Reading the interface between a nanobody and a bacterial toxin

The target is a bacterial toxin, or possibly one domain of it, with this sequence: MYKLSNLAAKDFEGIFEYTLVNFGIRKADEYTKNLHDVLEVISPNPLIGIECTEIAVGVRRHNHSKHAIFYRYRTDDIFVIRILHQQMEPLKHFYFE

The site is mostly helical, with an adjoining stretch of strand and loop. The binder is a nanobody, and both chains are numbered sequentially, with no antibody scheme. The starting design is: EVQLVESGGGLVQPGGSLTLSCAASGFIYRISSWAWYRQAPGKKRELVAGVFNSGLTYDMDSVKGRFTISRDNAKNSVYLQMNSLRAEDTAVYYCAALVFLSDDYAGIYWGQGTLVTVSS

Modelled complex:
């Protein structure tokens, strides 16, 4: 099971909206379904992401397609902190919209 | 703790109409967006229609002009008005929502589904 930070939820919606506008409803659904599926794979296997200590202790990164998923794992779930396009500089965007 | 519950499914003849409803309950700070999905037997679940927080709506081509999505923020509810129903619309329909639970975090929630059967 995963939970989204407020910013990660906005990231998720933004990815969907961008994909919908530029590529249509089928691509938007496919991309966000695949993103959801990846988060469900990470949830029981939280060590699959690479430690990303340059951002903060306990943050892990898993790349999926054009985006990077930043998360912390917790006792019973993962907490998704951000979902940023891989071309973005993480330190510039991690704490900001 | 957040639950989405669909209602309004049933058996209808081709050309008929149904209104699906989905209500969210539990501790909710606010709901950002809603969507309706459907899954026919032996097929993948597909996105049918949705509505953003802004009120902007979208839908798949095969339902354009026949289905209308709307939301009622005061009731934490979303609706799908389905007109001119066809046999190909037969499916289990699911609502989904992006729900903010607090200022800090959110989640994506799904209903259990409601069956729509379009048959002569």
């Amino acid at each position: 099971m995963y939970k989204l930070s407020n910013l990660a939820a906005k990231d998720f919606e933004g990815i969907f909206e961008y994909t919908l506008v530029n590529f249509g409803i089928r691509k938007a659904d496919e991309y966000t379904k695949n993103l959801h599926d990846v988060l469900e794979v990470i949830s029981p296997n939280p060590l699959i992401g690479i430690e990303c200590t340059e951002i903060a202790v306990g943050v892990r990164r898993h790349n999926h397609s054009k985006h990077a998923i930043f998360y912390r794992y917790r006792t019973d779930d993962i907490f998704v902190i951000r979902i940023l396009h891989q071309q973005m500089e993480p330190l510039k965007h991690f704490y900001f919209e | 703790e957040v639950q989405l519950v669909e209602s309004g499914g049933g058996l209808v003849q081709p050309g008929g109409s149904l209104t699906l409803s989905c209500a969210a309950s539990g501790f909710i700070y606010r709901i950002s967006s809603w969507a309706w999905y459907r899954q026919a037997p032996g097929k993948k679940r597909e996105l049918v229609a949705g509505v953003f927080n802004s009120g902007l709506t979208y839908d798949m081509d095969s339902v354009k002009g026949r289905f209308t999505i709307s939301r009622d923020n005061a009731k934490n509810s979303v609706y799908l008005q389905m007109n001119s129903l066809r046999a190909e619309d037969t499916a289990v329909y699911y609502c989904a929502a992006l729900v903010f639970l607090s200022d800090d975090y959110a989640g994506i929630y799904w209903g259990q589904g409601t069956l729509v059967t379009v048959s002569s």

On the target, Ala9, Phe12, Phe16, Leu20 and Ile25 offer nonpolar surface beside the acidic Glu13, Glu17 and Asp29. The nanobody's CDR2 and framework cover the region around target Phe16, CDR1 meets target Glu13, and CDR3 runs along the target from Lys3 to Asn6. All structures and binding effects here are computed, not measured.

Round 1. Introduce D104H and what you get is a large predicted decline in binding. Binder Asp104, in CDR3, makes a backbone-to-backbone hydrogen bond with target Asn6, and the variant has no reliable pose. Histidine has the same backbone atoms, so that bond alone does not explain the loss.

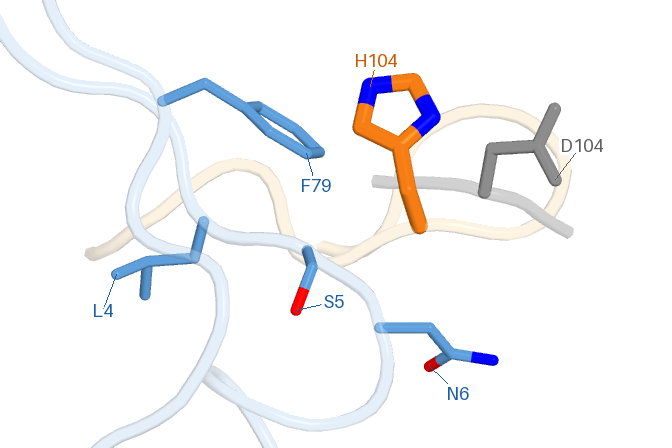
D104H laid onto the earlier pose near target Leu4, Ser5, Asn6 and Phe79, with the old side chain gray, the new one orange and target residues blue. These views use one predicted model apiece and draw its polar contacts as dashes; a bond that most other predictions lack is treated as absent in the text.

Round 2. Here S32F/F52L/F100I/A106Y is examined, and predicted binding is greatly diminished. Binder Ser32 had hydrogen bonded to target Glu13, both phenylalanines lay against the helical face, and binder Ala106 paired backbones with target Leu4. The variant cannot be placed with confidence. New rings at two small positions may crowd the interface, but no edit is isolated.

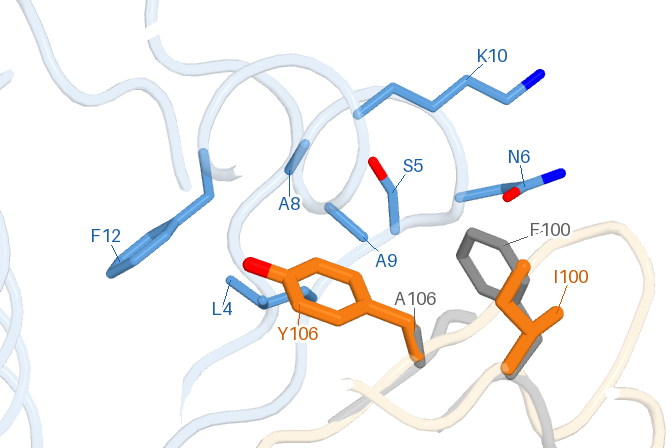
A106Y and F100I laid onto the earlier pose near target Leu4, Asn6, Ala9 and Phe12.

Round 3. Provided S32D/Y105D is present, the binder's hold is expected to loosen sharply. No dependable pose emerges. Binder Asp32 would bring a negative charge toward target Glu13, while Asp105 gives up the ring that rested on target Lys3 and Phe79. Either could contribute.

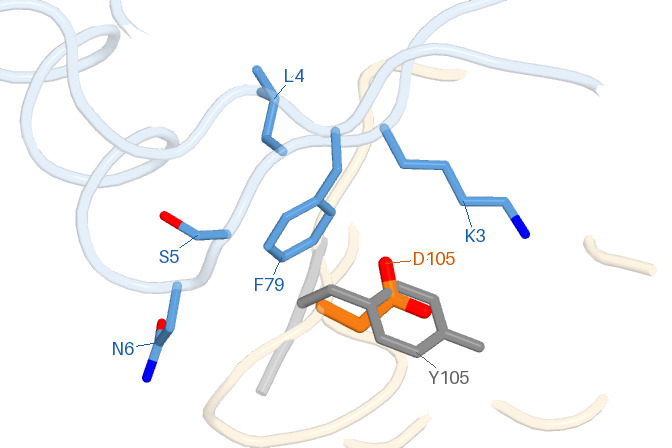
Y105D laid onto the earlier pose near target Lys3, Asn6 and Phe79.

Round 4. Carrying F52H/Y105V, the binder is predicted to attach far less firmly. Its Phe52 had covered target Phe16, Glu17 and Leu20, a largely nonpolar patch that may suit histidine poorly. Valine also shortens binder position 105, and the uncertain pose leaves the cause open.

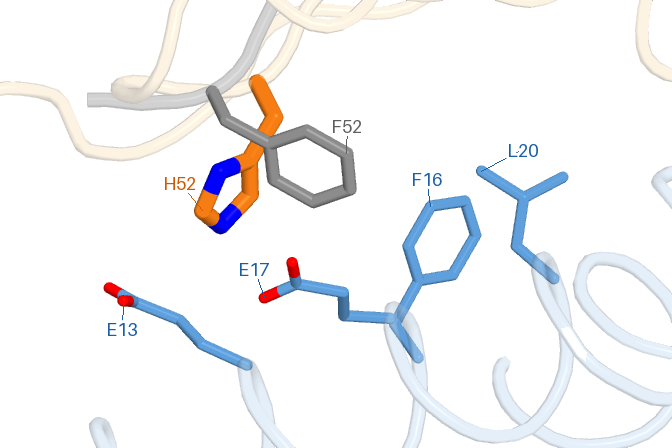
F52H beside target Glu13, Phe16, Glu17 and Leu20.

Round 5. For L56R, the predicted call is enhanced binding. Binder Leu56, in CDR2, had no consistent contact, whereas the long, positive arginine forms a salt bridge with target Glu17. That pairing probably explains the gain, and this variant becomes the best design so far.

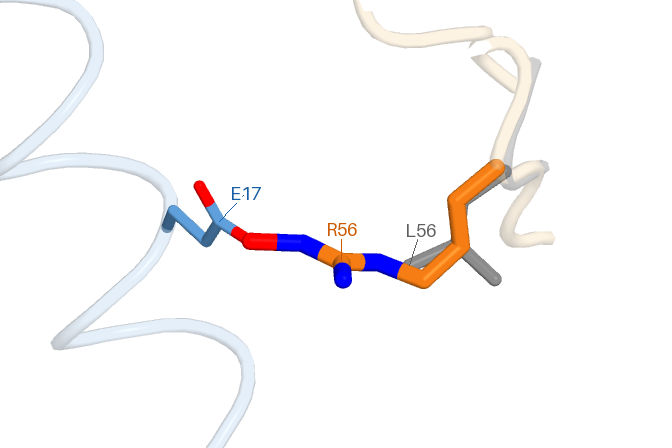
L56R beside target Glu17.

Round 6. Following Y58V/D59Y/Y105E/I108L, the binder is expected to bind much less tightly. Its Tyr58 had spanned target Phe16, Leu20 and Ile25, while its Asp59 only grazed that isoleucine. In CDR3, Tyr105 met target Lys3, Asn6 and Phe79, and binder Ile108 met target Phe12. With both loops altered and no trustworthy pose, blame cannot be assigned.

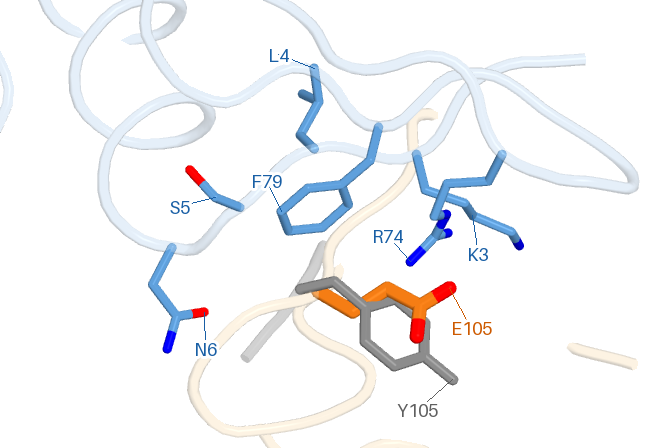
Y105E near target Lys3, Asn6, Arg74 and Phe79.

Round 7. Introduce F52L/Y58V and predicted binding falls steeply. Both CDR2 rings lay over target Phe16 and Leu20. Their replacements are nonpolar but smaller, so together they may leave the patch poorly covered, though there is no firm pose to check.

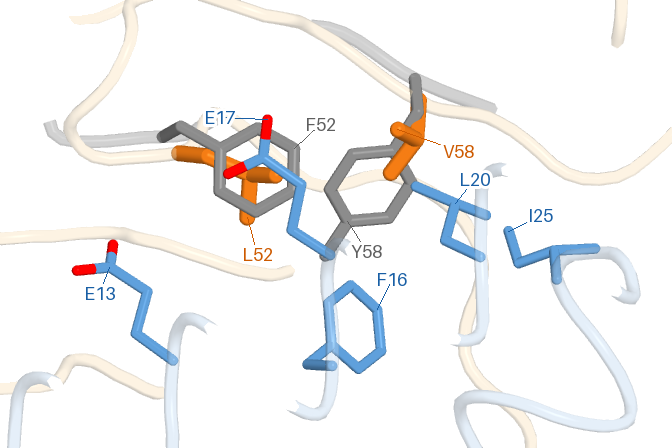
F52L and Y58V near target Phe16, Glu17, Leu20 and Ile25.

Round 8. Here F100Y/Y105I is examined, and computed binding is enhanced. Binder Tyr100 keeps the packing against target Asn6 and Ala9. Binder Ile105 still rests on target Lys3 and keeps a backbone hydrogen bond to Asn6, but leaves Phe79. Binder Leu101 and Ile108 gain contact with target Lys3 and Leu4 respectively, while binder Tyr37 loses its hydrogen bond to target Asp29. CDR3 may sit better along the strand, although neither edit can be credited alone. Both are carried forward.

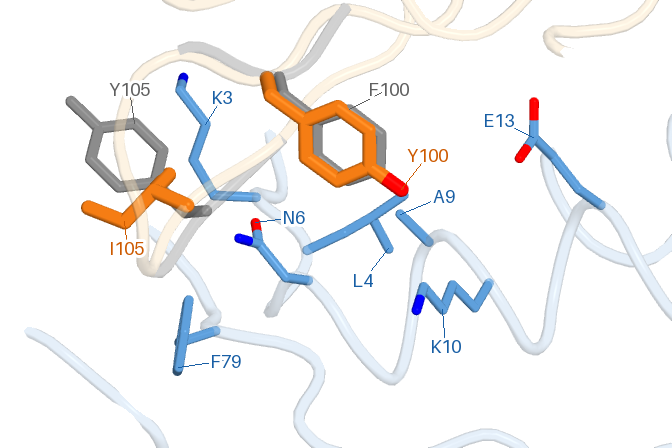
Y105I and F100Y near target Lys3, Asn6, Ala9 and Phe79.

Round 9. With S32N/L98Y/Y100N/D104S present, the modelled hold loosens greatly. The edits disturb binder contacts with target Asn6, Ala9 and Glu13 all at once, and no credible pose remains. Added bulk at binder position 98, the lost ring at 100 and the lost charge at 104 are all possible causes.

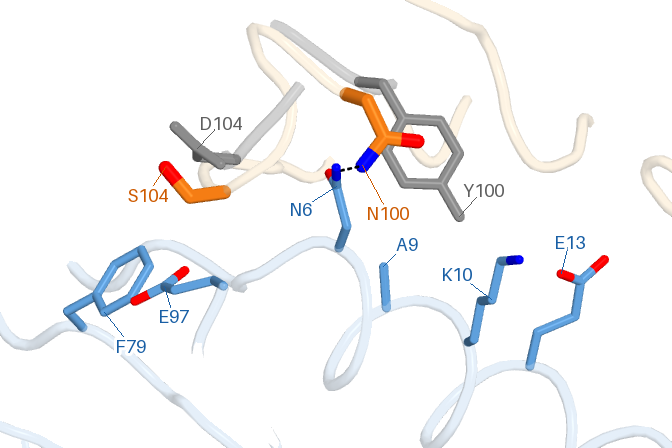
D104S and Y100N near target Asn6, Ala9, Lys10 and Glu13.

Round 10. Carrying F52L/N53G/R56G/S102P, the binder is predicted to attach more firmly. Its Leu52 covers target Phe16, Glu17 and Leu20 as the ring did, and its Gly53 brushes target Glu13. Binder Gly56 gives up the salt bridge, and Pro102 loses serine's faint touch on target Asn6.

Elsewhere, binder Tyr37 regains its hydrogen bond to target Asp29, and binder Tyr100 gains one to target Glu13. Binder Leu101 leaves target Lys3, and the backbones of binder Asp103 and Asp104 release target Asn6, although Asp104 now lies against target Ser5. Glycine and proline alter the shapes a loop can take, so the gain may come from resettled loops. All four edits enter the best design so far.

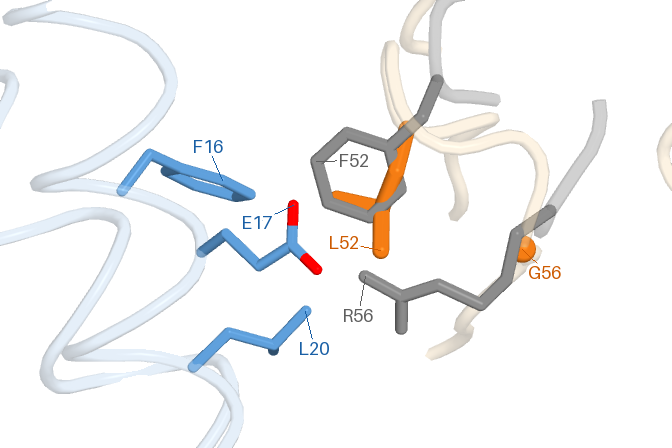
F52L and R56G near target Phe16, Glu17 and Leu20.

Round 11. For Y58F, the predicted call is greatly reduced binding. Only a hydroxyl is removed from the binder ring lying on target Phe16, Leu20 and Ile25, yet the pose becomes unreliable. The hydroxyl appears to matter, but these packing contacts do not say why.

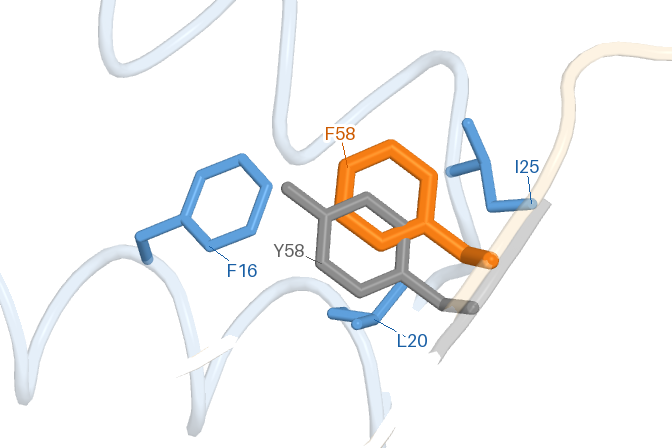
Y58F beside target Phe16, Leu20 and Ile25.

Round 12. Following G53N/Y100F/I105E/I108L, the binder is expected to bind less tightly. Its Glu105 lies against target Lys3 and Phe79 and forms a salt bridge with Arg74, but its Phe100 cannot hydrogen bond to target Glu13. Binder positions 53 and 108 keep their contacts. Binder Leu52 slips off target Leu20, and binder Asp104 trades packing on target Ser5 for a hydrogen bond to Asn6. A new salt bridge need not outweigh losses elsewhere.

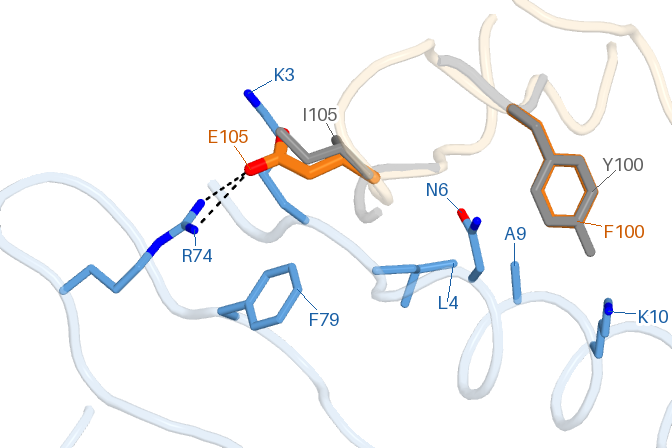
I105E and Y100F near target Lys3, Asn6, Ala9, Arg74 and Phe79.

Round 13. Introduce L52R/L98R/Y100L/I105S and the result is a large predicted decline, with no convincing pose. Arginine might seem suited to target Glu13 and Glu17, but the binder leucines it replaces also cover target Ala9, Phe16 and Leu20. Burying charge there may be costly, as may shrinking binder positions 100 and 105.

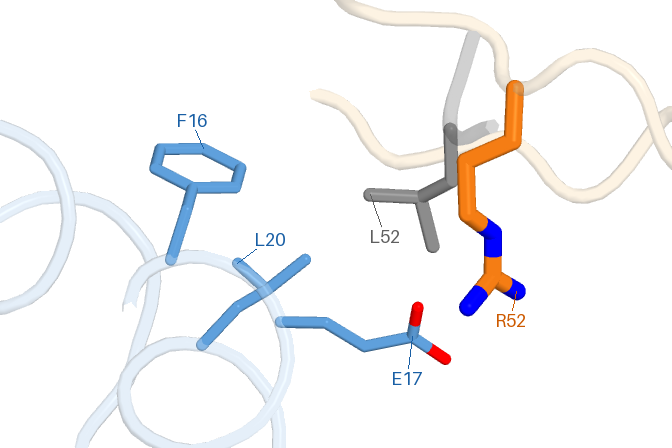
L52R laid onto the earlier pose near target Phe16, Glu17 and Leu20.

Round 14. Here S32N is examined, and predicted binding is essentially unaffected. Binder Asn32 hydrogen bonds to target Glu13 as serine did. That glutamate gains a bond from the backbone of binder Gly53 but loses its packing with binder Leu98 and its bond with Tyr100. Binder Met60 reaches target Ile25 as binder Leu52 leaves target Leu20. The exchanges seem to cancel, and the edit is not kept.

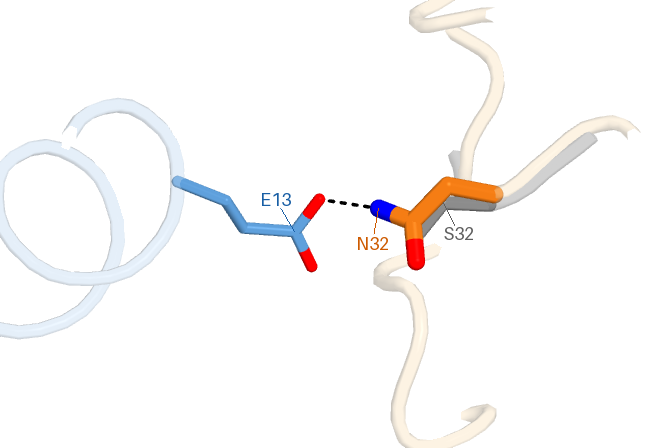
S32N beside target Glu13.

Round 15. Provided Y58V/D104T is present, the hold is predicted to loosen sharply, and the pose is uncertain. The binder loses its ring over target Phe16, Leu20 and Ile25, along with the aspartate that lay on target Ser5 and Asn6 and bonded to the latter's backbone. Either loss could be enough.

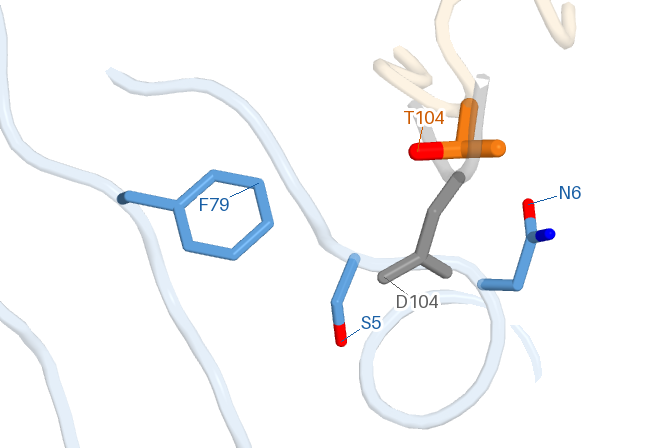
D104T near target Ser5, Asn6 and Phe79.

Round 16. Carrying D104I, the binder is expected to attach far less firmly. Isoleucine's side chain cannot hydrogen bond to the backbone of target Asn6, and no reliable pose is found. Since variants with polar histidine, serine and threonine also fare poorly, aspartate's particular charge and shape may be what counts.

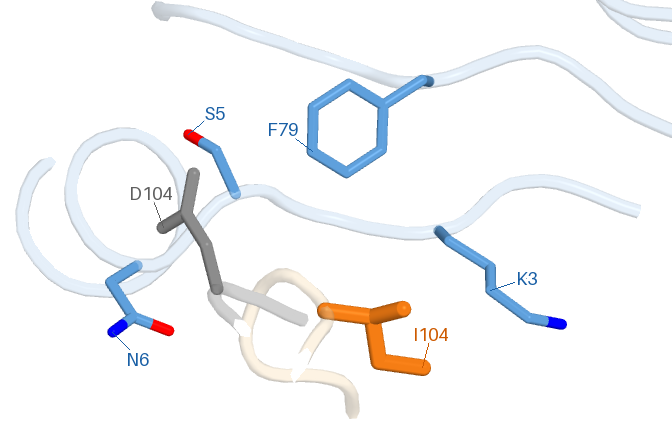
D104I laid onto the earlier pose near target Lys3, Ser5, Asn6 and Phe79.

Round 17. For S54Y, the predicted call is much weaker binding. Binder Ser54, in CDR2, only skims target Glu17, so lost contact explains little. A large ring may clash or distort the loop, though the pose is too doubtful to tell.

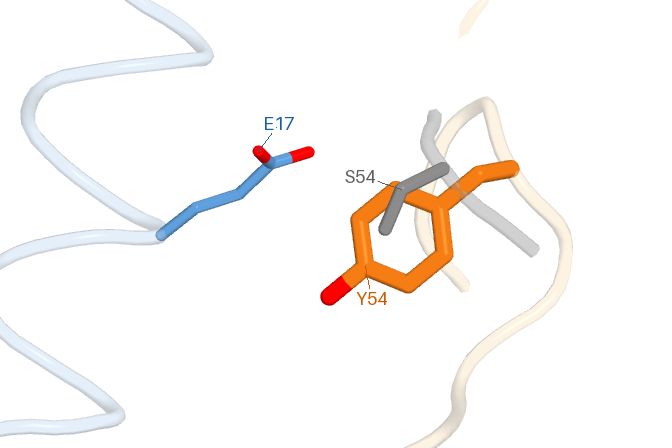
S54Y beside target Glu17.

Round 18. Following Y58V/Y100F/I105E/I108L, the binder is predicted to bind far less tightly. Its Val58 reaches target Leu20 and Ile25 but misses Phe16, and its Leu108 leaves target Phe12 to graze Tyr2 and His36. As in round 12, binder Glu105 pairs with target Arg74, binder Phe100 lacks the bond to target Glu13, and binder Leu52 leaves target Leu20. Poorer coverage of the target's phenylalanines plausibly explains the deeper fall.

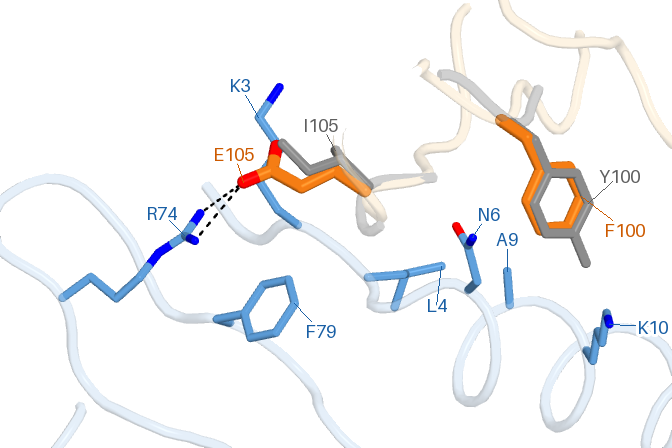
I105E and Y100F near target Lys3, Asn6, Ala9, Arg74 and Phe79.

The best design overall is that of round 10. It differs from the start by F52L/N53G/L56G/F100Y/S102P/Y105I and is predicted to bind far better, with a confidently modelled interface. Its sequence is: EVQLVESGGGLVQPGGSLTLSCAASGFIYRISSWAWYRQAPGKKRELVAGVLGSGGTYDMDSVKGRFTISRDNAKNSVYLQMNSLRAEDTAVYYCAALVYLPDDIAGIYWGQGTLVTVSS

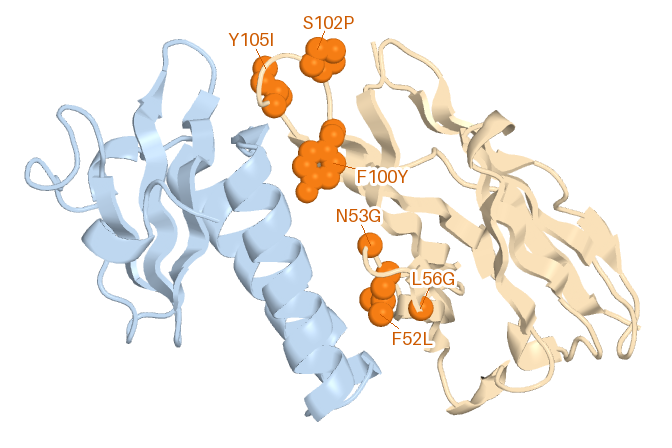
The whole final complex, with the target pale blue, the binder pale orange and side chains that differ from the start as orange spheres.

The predictions favor a binder that covers target Phe16, Leu20 and Ile25 using its Leu47, a nonpolar residue such as leucine at 52, and specifically tyrosine at 58. Binder Leu98 and Ile108 extend that cover to target Ala9 and Phe12. The target's acids suit neutral hydrogen bond donors: binder Ser32 (or asparagine), Ser33 and Tyr100 for target Glu13, and binder Tyr37 for target Asp29. Along the target from Lys3 to Asn6, the favored binder residues are Asp104, Ile105 and Ala106, the last pairing its backbone with target Leu4.

The predictions argue against replacing binder Tyr58 or Asp104, or putting a bulky ring at 54. Less certainly, because those edits come in groups, they discourage charge at binder positions 32, 52 and 98. A salt bridge at the rim can improve predicted binding, but it appears to matter less than preserving the nonpolar cover and the hydrogen bonds around it.